Substitutions in a nanobody directed at a Pseudomonas HEAT repeat protein

The target was a HEAT repeat domain-containing protein from Pseudomonas, possibly a single domain of it.

Target sequence: MSMYSRFDVCISRYADDEVPTDYWSDVEVVNASGILEEFSDTDWSELLAAVNGKSEFWILRMCESMGSVADERALAVLLDLMFHESETVRYAALDAIRSMTSSGVEAGKCFALIASAIERAKQENNQAGRVSVLNLEHLLTSR

Starting nanobody, numbered sequentially rather than by an antibody scheme: EVQLVESGGGVVQPGGSLRLSCVASRITPGLLLMAWYRQTPGNQRDWLATILRRGGTEYADSVKGRFTVSRDNAKNTVYLQMNSLRPEDTALYYCRDDFFDYWGQGTLVTVSS

Co-folded model of the target and the binder:
């Protein structure tokens, strides 16, 4: 079984609900992150081929698992998702980027893309997402 | 392996316009993070613009307002529209899949009177 297939099985168990279970949040998200850390280029290619066919809930669990992964390929996927049609997905991607940035992952040449996504999010009336977005903005401007 | 093929280069007078194309010769899910670079003789390749699959874009300061990157995902093609060209834009122009680190072979743009 490929590492992508193991990741898909892991995520799919927790992709039936908008809100993740406590077990996902406290335990299984770490397992999912560990699987991502073992992805080859082939596994990332399989993920990219599959992601647009996945449910919103699957994508939310994926974003949640990426925040602790120190890999530019995870960052690139999250940068793309900042422009997803779903507000919930956009905020999950931004929060995962905030988590990666807190851990020292460089956002570098992507600052303008992230800044434009932050400005869009600040104009939207979602209070929970707004807190994560403002924390990311602070991290980027204080570095 | 993915091949990226640039086209649309040529000779143009200052103030002119060109549109470059970069097509993936094989279908690849890796067209997620595509970029344009250019290189003048004796220098490193300079980043110009980036485009994400969903259309997010970023530009180097040297080309903002003059160059526009766009894409047609159905055709696996990325474009660089270059307006108000200057002699210092003379370079070999490359597209790159920044996600998987694949480079095209380049297309030459010459801006001279």
């Amino acid at each position: 079984m490929s590492m992508y297939s193991r990741f898909d099985v892991c995520i799919s168990r927790y992709a039936d609900d908008e809100v993740p279970t406590d077990y996902w949040s406290d335990v299984e998200v770490v397992n999912a992150s560990g699987i991502l850390e073992e992805f080859s280029d082939t596994d990332w290619s399989e993920l990219l081929a599959a992601v647009n066919g996945k449910s919103e809930f699957w994508i939310l669990r994926m974003c949640e698992s990426m925040g602790s992964v120190a890999d530019e390929r995870a960052l690139a996927v999250l940068l793309d998702l900042m422009f997803h049609e779903s507000e919930t997905v956009r905020y999950a991607a931004l929060d995962a980027i905030r988590s990666m940035t807190s851990s020292g992952v460089e956002a570098g040449k992507c600052f303008a893309l992230i800044a434009s996504a932050i400005e869009r999010a600040k104009q939207e009336n979602n209070q929970a997402g707004r807190v994560s977005v403002l924390n990311l903005e602070h991290l980027l401007t204080s570095r | 392996e993915v091949q990226l093929v640039e086209s649309g280069g040529g000779v143009v007078q200052p103030g002119g316009s060109l549109r470059l194309s970069c097509v993936a010769s094989r279908i690849t899910p890796g067209l997620l993070l595509m970029a344009w670079y250019r290189q003048t003789p004796g220098n490193q390749r300079d980043w110009l613009a980036t485009i994400l699959r969903r259309g997010g874009t970023e530009y180097a300061d040297s080309v903002k307002g003059r160059f526009t990157v766009s894409r047609d995902n159905a055709k696996n093609t990325v474009y660089l529209q270059m307006n108000s060209l200057r002699p210092e834009d003379t370079a070999l122009y490359y597209c790159r899949d920044d996600f998987f680190d694949y480079w095209g072979q380049g297309t030459l743009v010459t801006v001279s009177s």

No affinity was measured for any design, and all structures and binding outcomes described here are computed predictions.

Round 1 combined P29Y and L52Y. The binder's Pro29, in CDR1, had rested on target Ala49, and its Leu52, in CDR2, on target Leu79, Asp80, Phe83 and Leu113. For this pair, predicted binding became far worse, and the starting design remained the incumbent. The variant could not be placed reliably on the target. One or both tyrosines may have been too bulky, but their effects could not be separated.

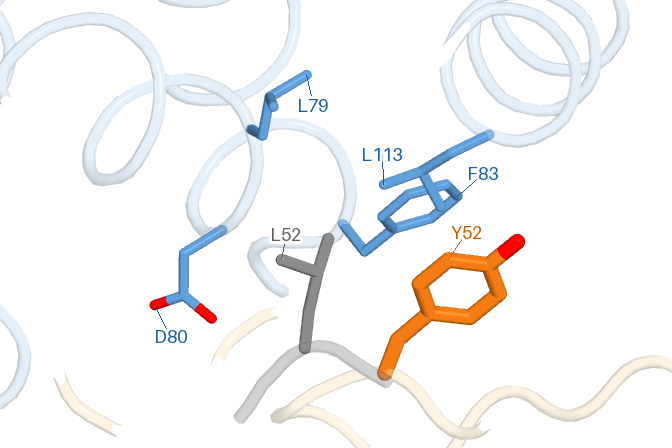
L52Y beside target Leu79, Asp80, Phe83 and Leu113, with the old side chain gray, the new one orange and target residues blue. Only one of the repeated predictions is pictured each time, with dashes for its possible hydrogen bonds; the text counts only contacts that most of the models share.

Round 2 made R53N in CDR2, where the arginine had formed a salt bridge and a backbone hydrogen bond with target Asp80. The variant's predicted engagement with the target intensified, and it became the incumbent. Asn53 kept only the backbone bond, while binder Asp101 gained a salt bridge to target Lys109. The arginine's charge was evidently dispensable, perhaps because neighboring Arg54 also paired with Asp80, although the contacts did not clearly explain the gain.

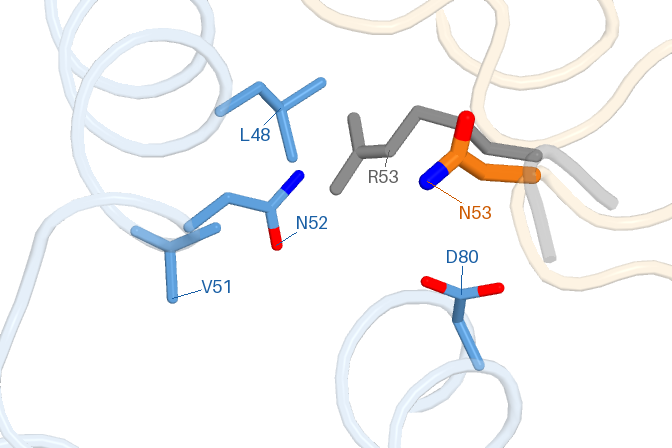
R53N with target Leu48, Val51, Asn52 and Asp80.

Round 3 altered CDR3 by F99T, replacing a ring that lay against target Trp44, Leu48, Arg73, Ala76 and Val77. The binder's modelled grip was thereby loosened, and the substitution was dropped. Thr99 reached only Arg73 and Ala76, and binder Asp101 lost its salt bridge. A small polar side chain probably could not cover this largely hydrophobic patch.

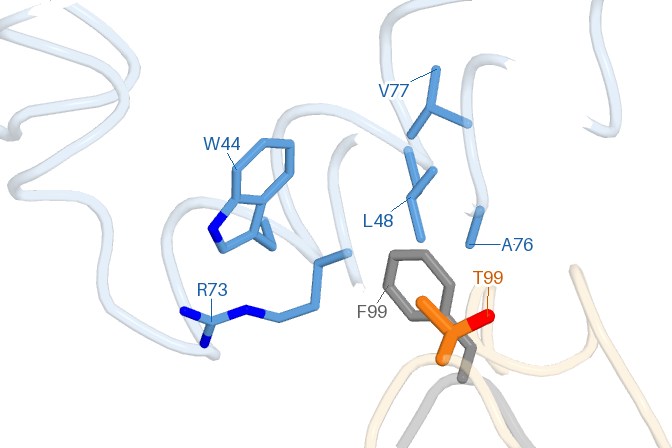
F99T with target Trp44, Leu48, Arg73, Ala76 and Val77.

Round 4 tested D98E in CDR3, where the aspartate had packed against target Lys109 and made a backbone hydrogen bond to it. With glutamate in place, the binder was predicted to bind about as before, and the incumbent stood. Glu98 still touched the lysine but exchanged the hydrogen bond for a salt bridge, apparently an even trade.

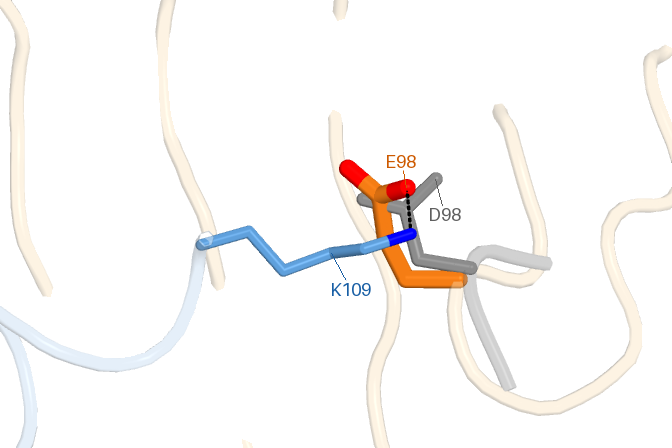
D98E with target Lys109.

Round 5 introduced G56L at a CDR2 glycine that had only grazed target Phe83 and Leu113. As a result, predicted affinity decreased sharply, and the incumbent was retained. Leu56 met Phe83, but the whole binder shifted. In CDR1, Pro29 moved from target Ala49 to Arg73, and Leu32 left target Leu48 and Val77 while gaining Leu79. In this background, the leucine seemed to fit only at the expense of packing elsewhere.

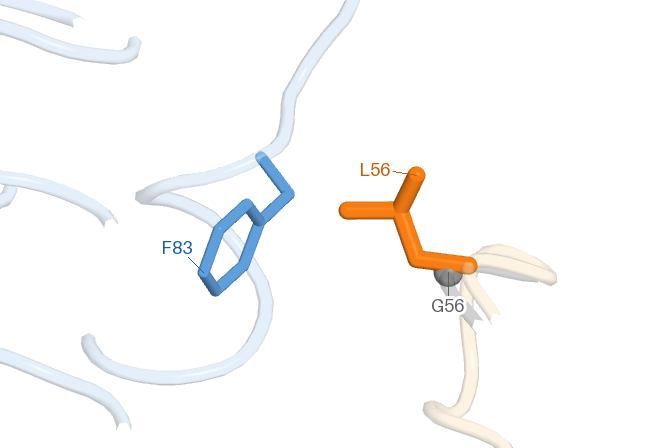
G56L with target Phe83, the old binder overlaid on the new pose.

Round 6 made D98S, again replacing the aspartate that lay against target Lys109. Applied to the incumbent, it was roughly neutral for predicted binding and was not kept. Ser98 hardly reached the lysine, while binder Leu33 picked up target Lys109 and Leu113, and framework Trp47 met target Ala112. Together with D98E, this suggested that position 98 needed neither a charge nor a particular length.

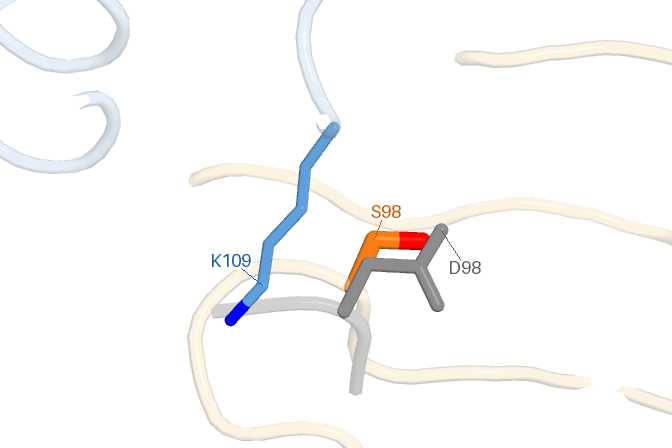
D98S with target Lys109.

Round 7 placed L32N in CDR1, where the leucine had nestled among target Leu48, Ala76, Val77 and Asp80. In this case, computed binding got worse, and the leucine stayed. Asn32 kept Leu48 and hydrogen-bonded to the backbone of Ala76 but lost Val77 and Asp80. One polar bond was probably poor compensation for hydrophobic packing.

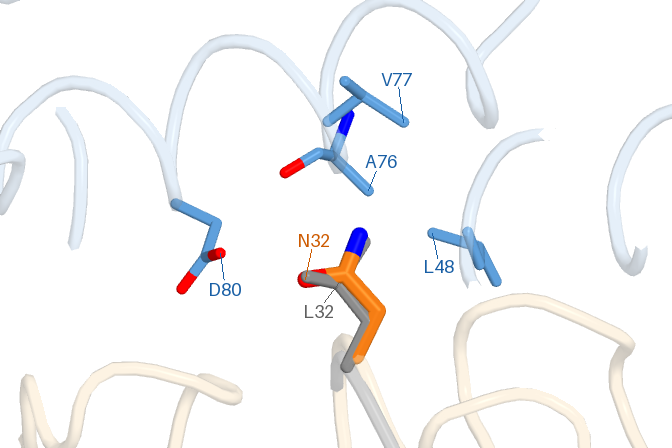
L32N with target Leu48, Ala76, Val77 and Asp80.

Round 8 examined F100R in CDR3, whose phenylalanine had covered target Asp41, Trp44, Ser45 and Leu48. The variant's predicted engagement faded greatly, and it was discarded. Arg100 merely brushed Ser45 and Leu48 and formed no salt bridge with Asp41, while binder Asp101 lost its own. A flexible, charged chain was likely no substitute for a flat nonpolar ring.

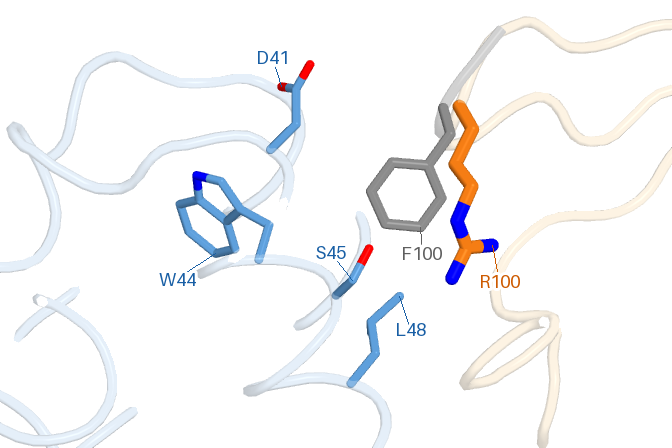
F100R with target Asp41, Trp44, Ser45 and Leu48.

Round 9 altered the binder by L32S, at the leucine contacting target Leu48, Ala76, Val77 and Asp80. Its modelled grip was greatly loosened, and the incumbent was unchanged. Ser32 retained only Leu48. Both polar replacements had thus fared poorly, the smaller one more so, as expected of a site that needs nonpolar bulk.

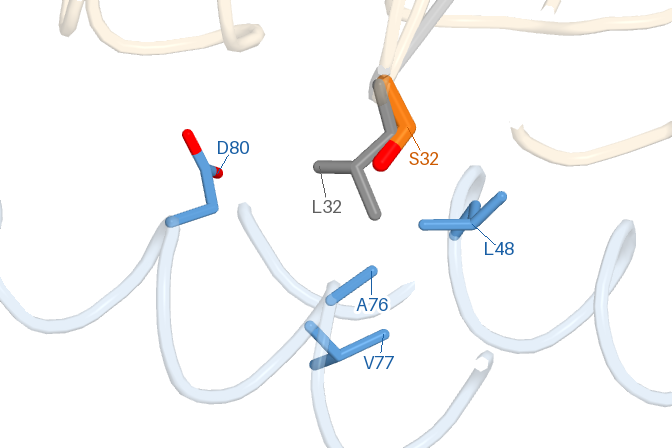
L32S with target Leu48, Ala76, Val77 and Asp80.

Round 10 paired P29Q with F99I. Binder Pro29 had touched target Ala49, and Phe99 had spanned the patch running from target Trp44 to Val77. With both in place, the binder was predicted to bind more loosely, and neither was kept. Gln29 reached Ser45 and Leu48 as well as Ala49, but Ile99 held only Arg73 and Ala76, and the Asp101 salt bridge disappeared. The resemblance to F99T suggested that hydrophobicity alone could not replace the ring, although the glutamine may have contributed.

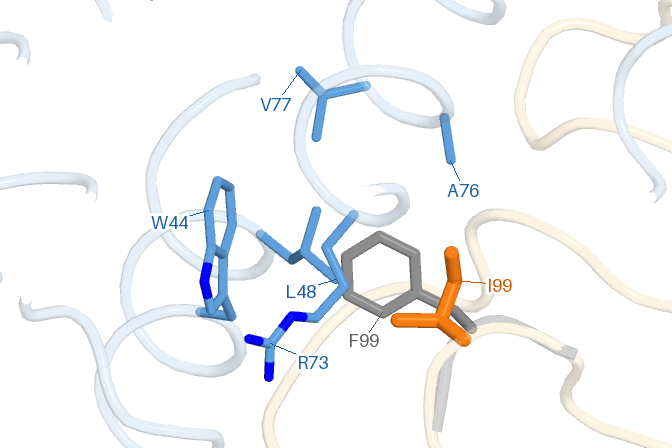
F99I with target Trp44, Leu48, Arg73, Ala76 and Val77.

Round 11 combined P29G and L33M in CDR1. Pro29 had rested on target Ala49, and Leu33 had lain just within reach of target Ala76, Cys110 and Leu113. As a result of the pair, predicted affinity increased, and both entered the incumbent. Gly29 made a backbone-to-backbone hydrogen bond with Ala49, Met33 packed against Ala76 and Cys110, and binder Thr28 gained a hydrogen bond to target Ser45. Glycine may have let the loop settle, and methionine may have reached farther than leucine, but neither was tested alone.

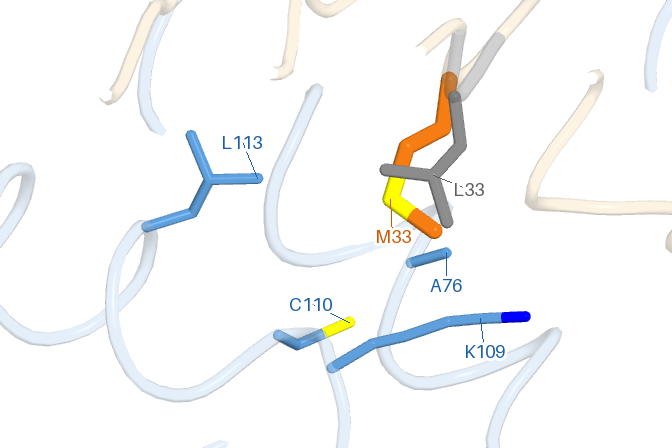
L33M with target Ala76, Lys109, Cys110 and Leu113.

Round 12 repeated G56L, with the glycine still only skimming target Phe83 and Leu113. Applied to the new incumbent, it favored predicted binding and was carried forward. This time the pose held, and Leu56 packed against Phe83, Leu113, Ser116 and Ala117. Backbone hydrogen bonds joined binder Thr57 to target Ser116 and binder Phe99 to target Arg73. These gains apparently outweighed the loss of the Gly29 bond to Ala49, the Leu52 contact with Phe83 and an Arg54 hydrogen bond to target Asn52. Only P29G and L33M distinguished this variant from that of round 5, so the altered CDR1 presumably allowed the leucine to fit.

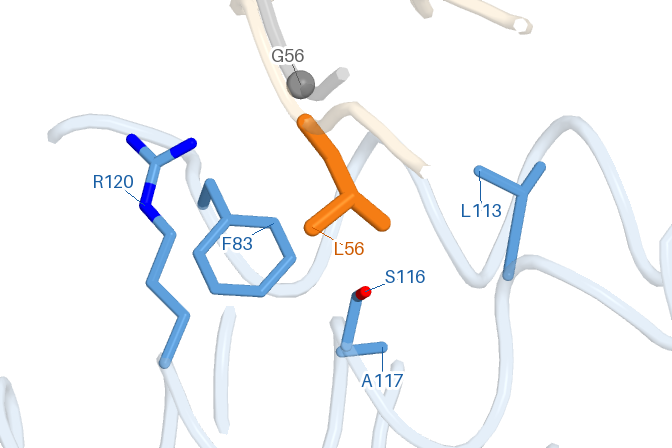
G56L with target Phe83, Leu113, Ser116, Ala117 and Arg120.

Round 13 joined L32M with F99G. The two original binder residues had shared target Leu48, Ala76 and Val77, with Leu32 also touching Asp80 and Phe99 also touching Trp44 and Arg73. For this combination, computed binding became much worse, and it was rejected. The binder shifted, leaving Met32 on Leu48, Arg73 and Ala76 and Gly99 scarcely in contact with Glu72 and Arg73. Binder Arg54 also lost its salt bridge to Asp80. Removal of the ring was a plausible cause, given the other position 99 variants, but the methionine's share was unknown.

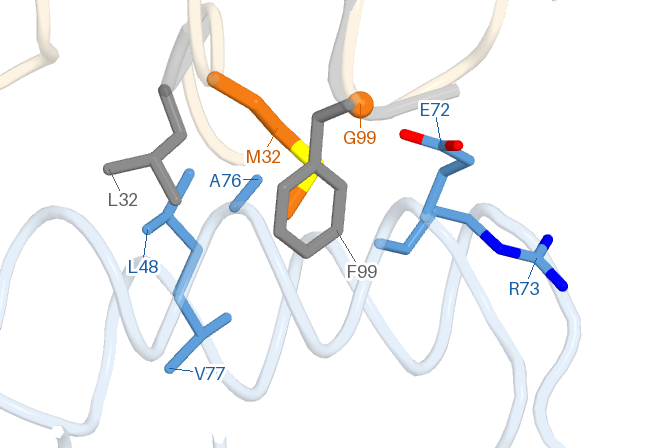
L32M and F99G with target Leu48, Glu72, Arg73, Ala76 and Val77, the old binder overlaid on the new pose.

Round 14 made G55R at a CDR2 glycine in marginal contact with target Arg120. The variant's predicted engagement remained about steady, and the incumbent was kept. Arg55 likewise only grazed Arg120. The position probably lay at the rim, where even a like charge could stay out of the way.

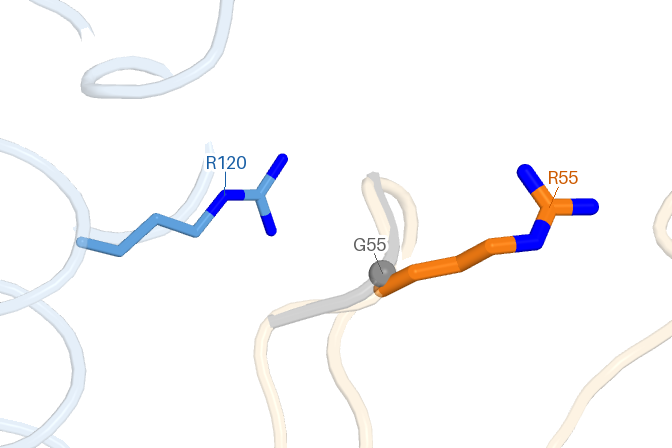
G55R with target Arg120.

Round 15 altered CDR2 by R54G. The arginine had lain along target Asp80, Phe83 and His84, holding Asp80 by a salt bridge and a backbone hydrogen bond. The binder's modelled grip was thereby loosened severely, and the arginine was retained. Gly54 made backbone hydrogen bonds with Asp80 and Arg120, but the packing and salt bridge vanished, as did the bond from binder Asn53 to Asp80. Unlike Arg53, this arginine appeared to anchor the loop, though the added flexibility of glycine may also have mattered.

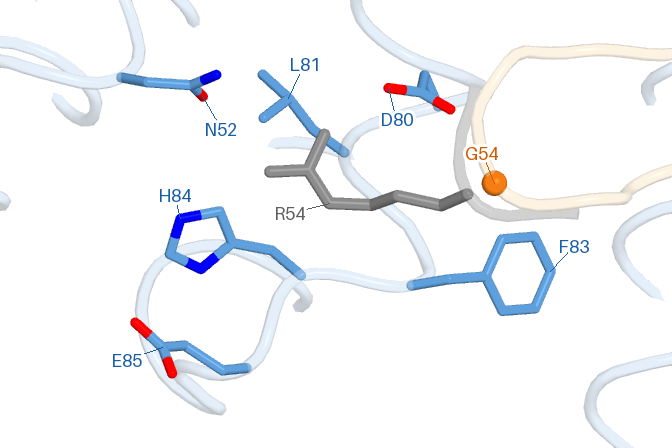
R54G with target Asn52, Asp80, Leu81, Phe83, His84 and Glu85.

Round 16 tested D101E in CDR3, where the aspartate had formed a salt bridge with target Lys109. With this substitution, the binder was predicted to bind much as before, and the incumbent stood. Glu101 found no stable partner, and binder Thr57 lost its bond to target Ser116. The salt bridge therefore seemed to contribute little, and its loss probably did not explain the earlier declines.

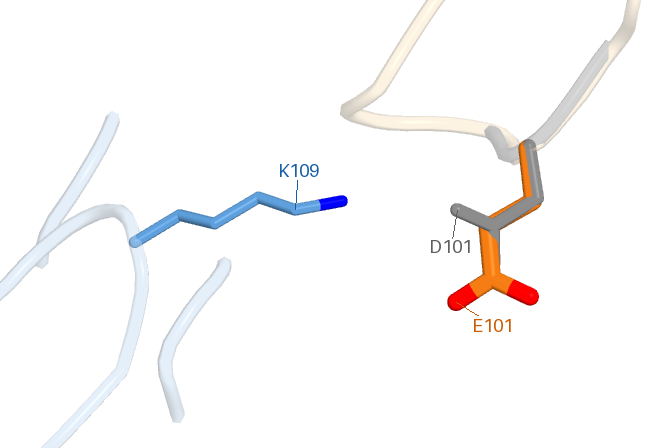
D101E with target Lys109.

Round 17 introduced T50F in CDR2, where the threonine had packed against target Leu113. As a result, predicted affinity fell steeply, and the substitution was dropped. Phe50 touched Lys109, Cys110 and Leu113, and binder Asp98 gained a salt bridge to Lys109. However, binder Leu52 lost Leu113, and Phe99 lost its backbone bond to Arg73. The ring probably crowded an already occupied space.

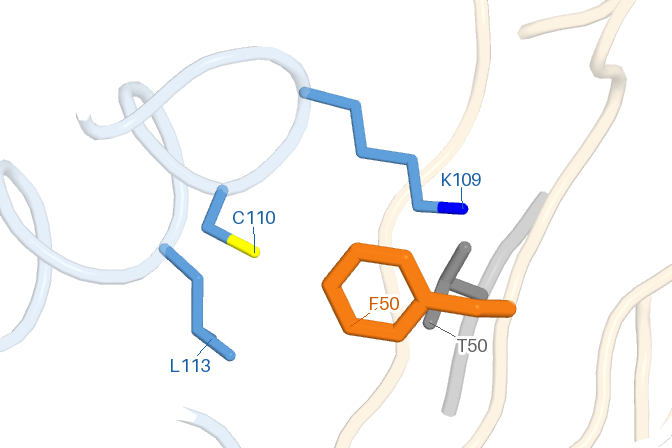
T50F with target Lys109, Cys110 and Leu113.

The best design overall came from round 12 and carried P29G, L33M, R53N and G56L. Its predicted binding was far better than that of the starting nanobody, and its interface was modelled with confidence.

Final sequence: EVQLVESGGGVVQPGGSLRLSCVASRITGGLLMMAWYRQTPGNQRDWLATILNRGLTEYADSVKGRFTVSRDNAKNTVYLQMNSLRPEDTALYYCRDDFFDYWGQGTLVTVSS

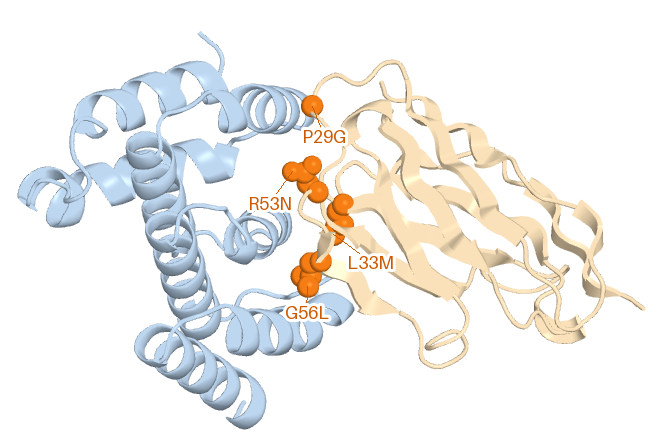
The whole final complex, with the target pale blue, the binder pale orange and side chains that differ from the start shown as orange spheres.

Overall, the predictions favored a binder that covered the target's hydrophobic surface at Trp44, Leu48, Ala76 and Val77 with phenylalanines at 99 and 100 and leucine at 32. They also favored arginine at 54 to hold target Asp80 and lie along Phe83 and His84, whereas asparagine served at 53. Around target Leu113, the preferred arrangement was a compact threonine at 50 with leucines at 52 and 56, the latter helping only once Gly29 and Met33 were present. Binder positions 55, 98 and 101 tolerated the changes tried, and salt bridges to target Lys109 offered little. The predictions argued against smaller or polar residues at 32 and 99, arginine at 100, glycine at 54, a bulky ring at 50, and tyrosines at 29 and 52 together.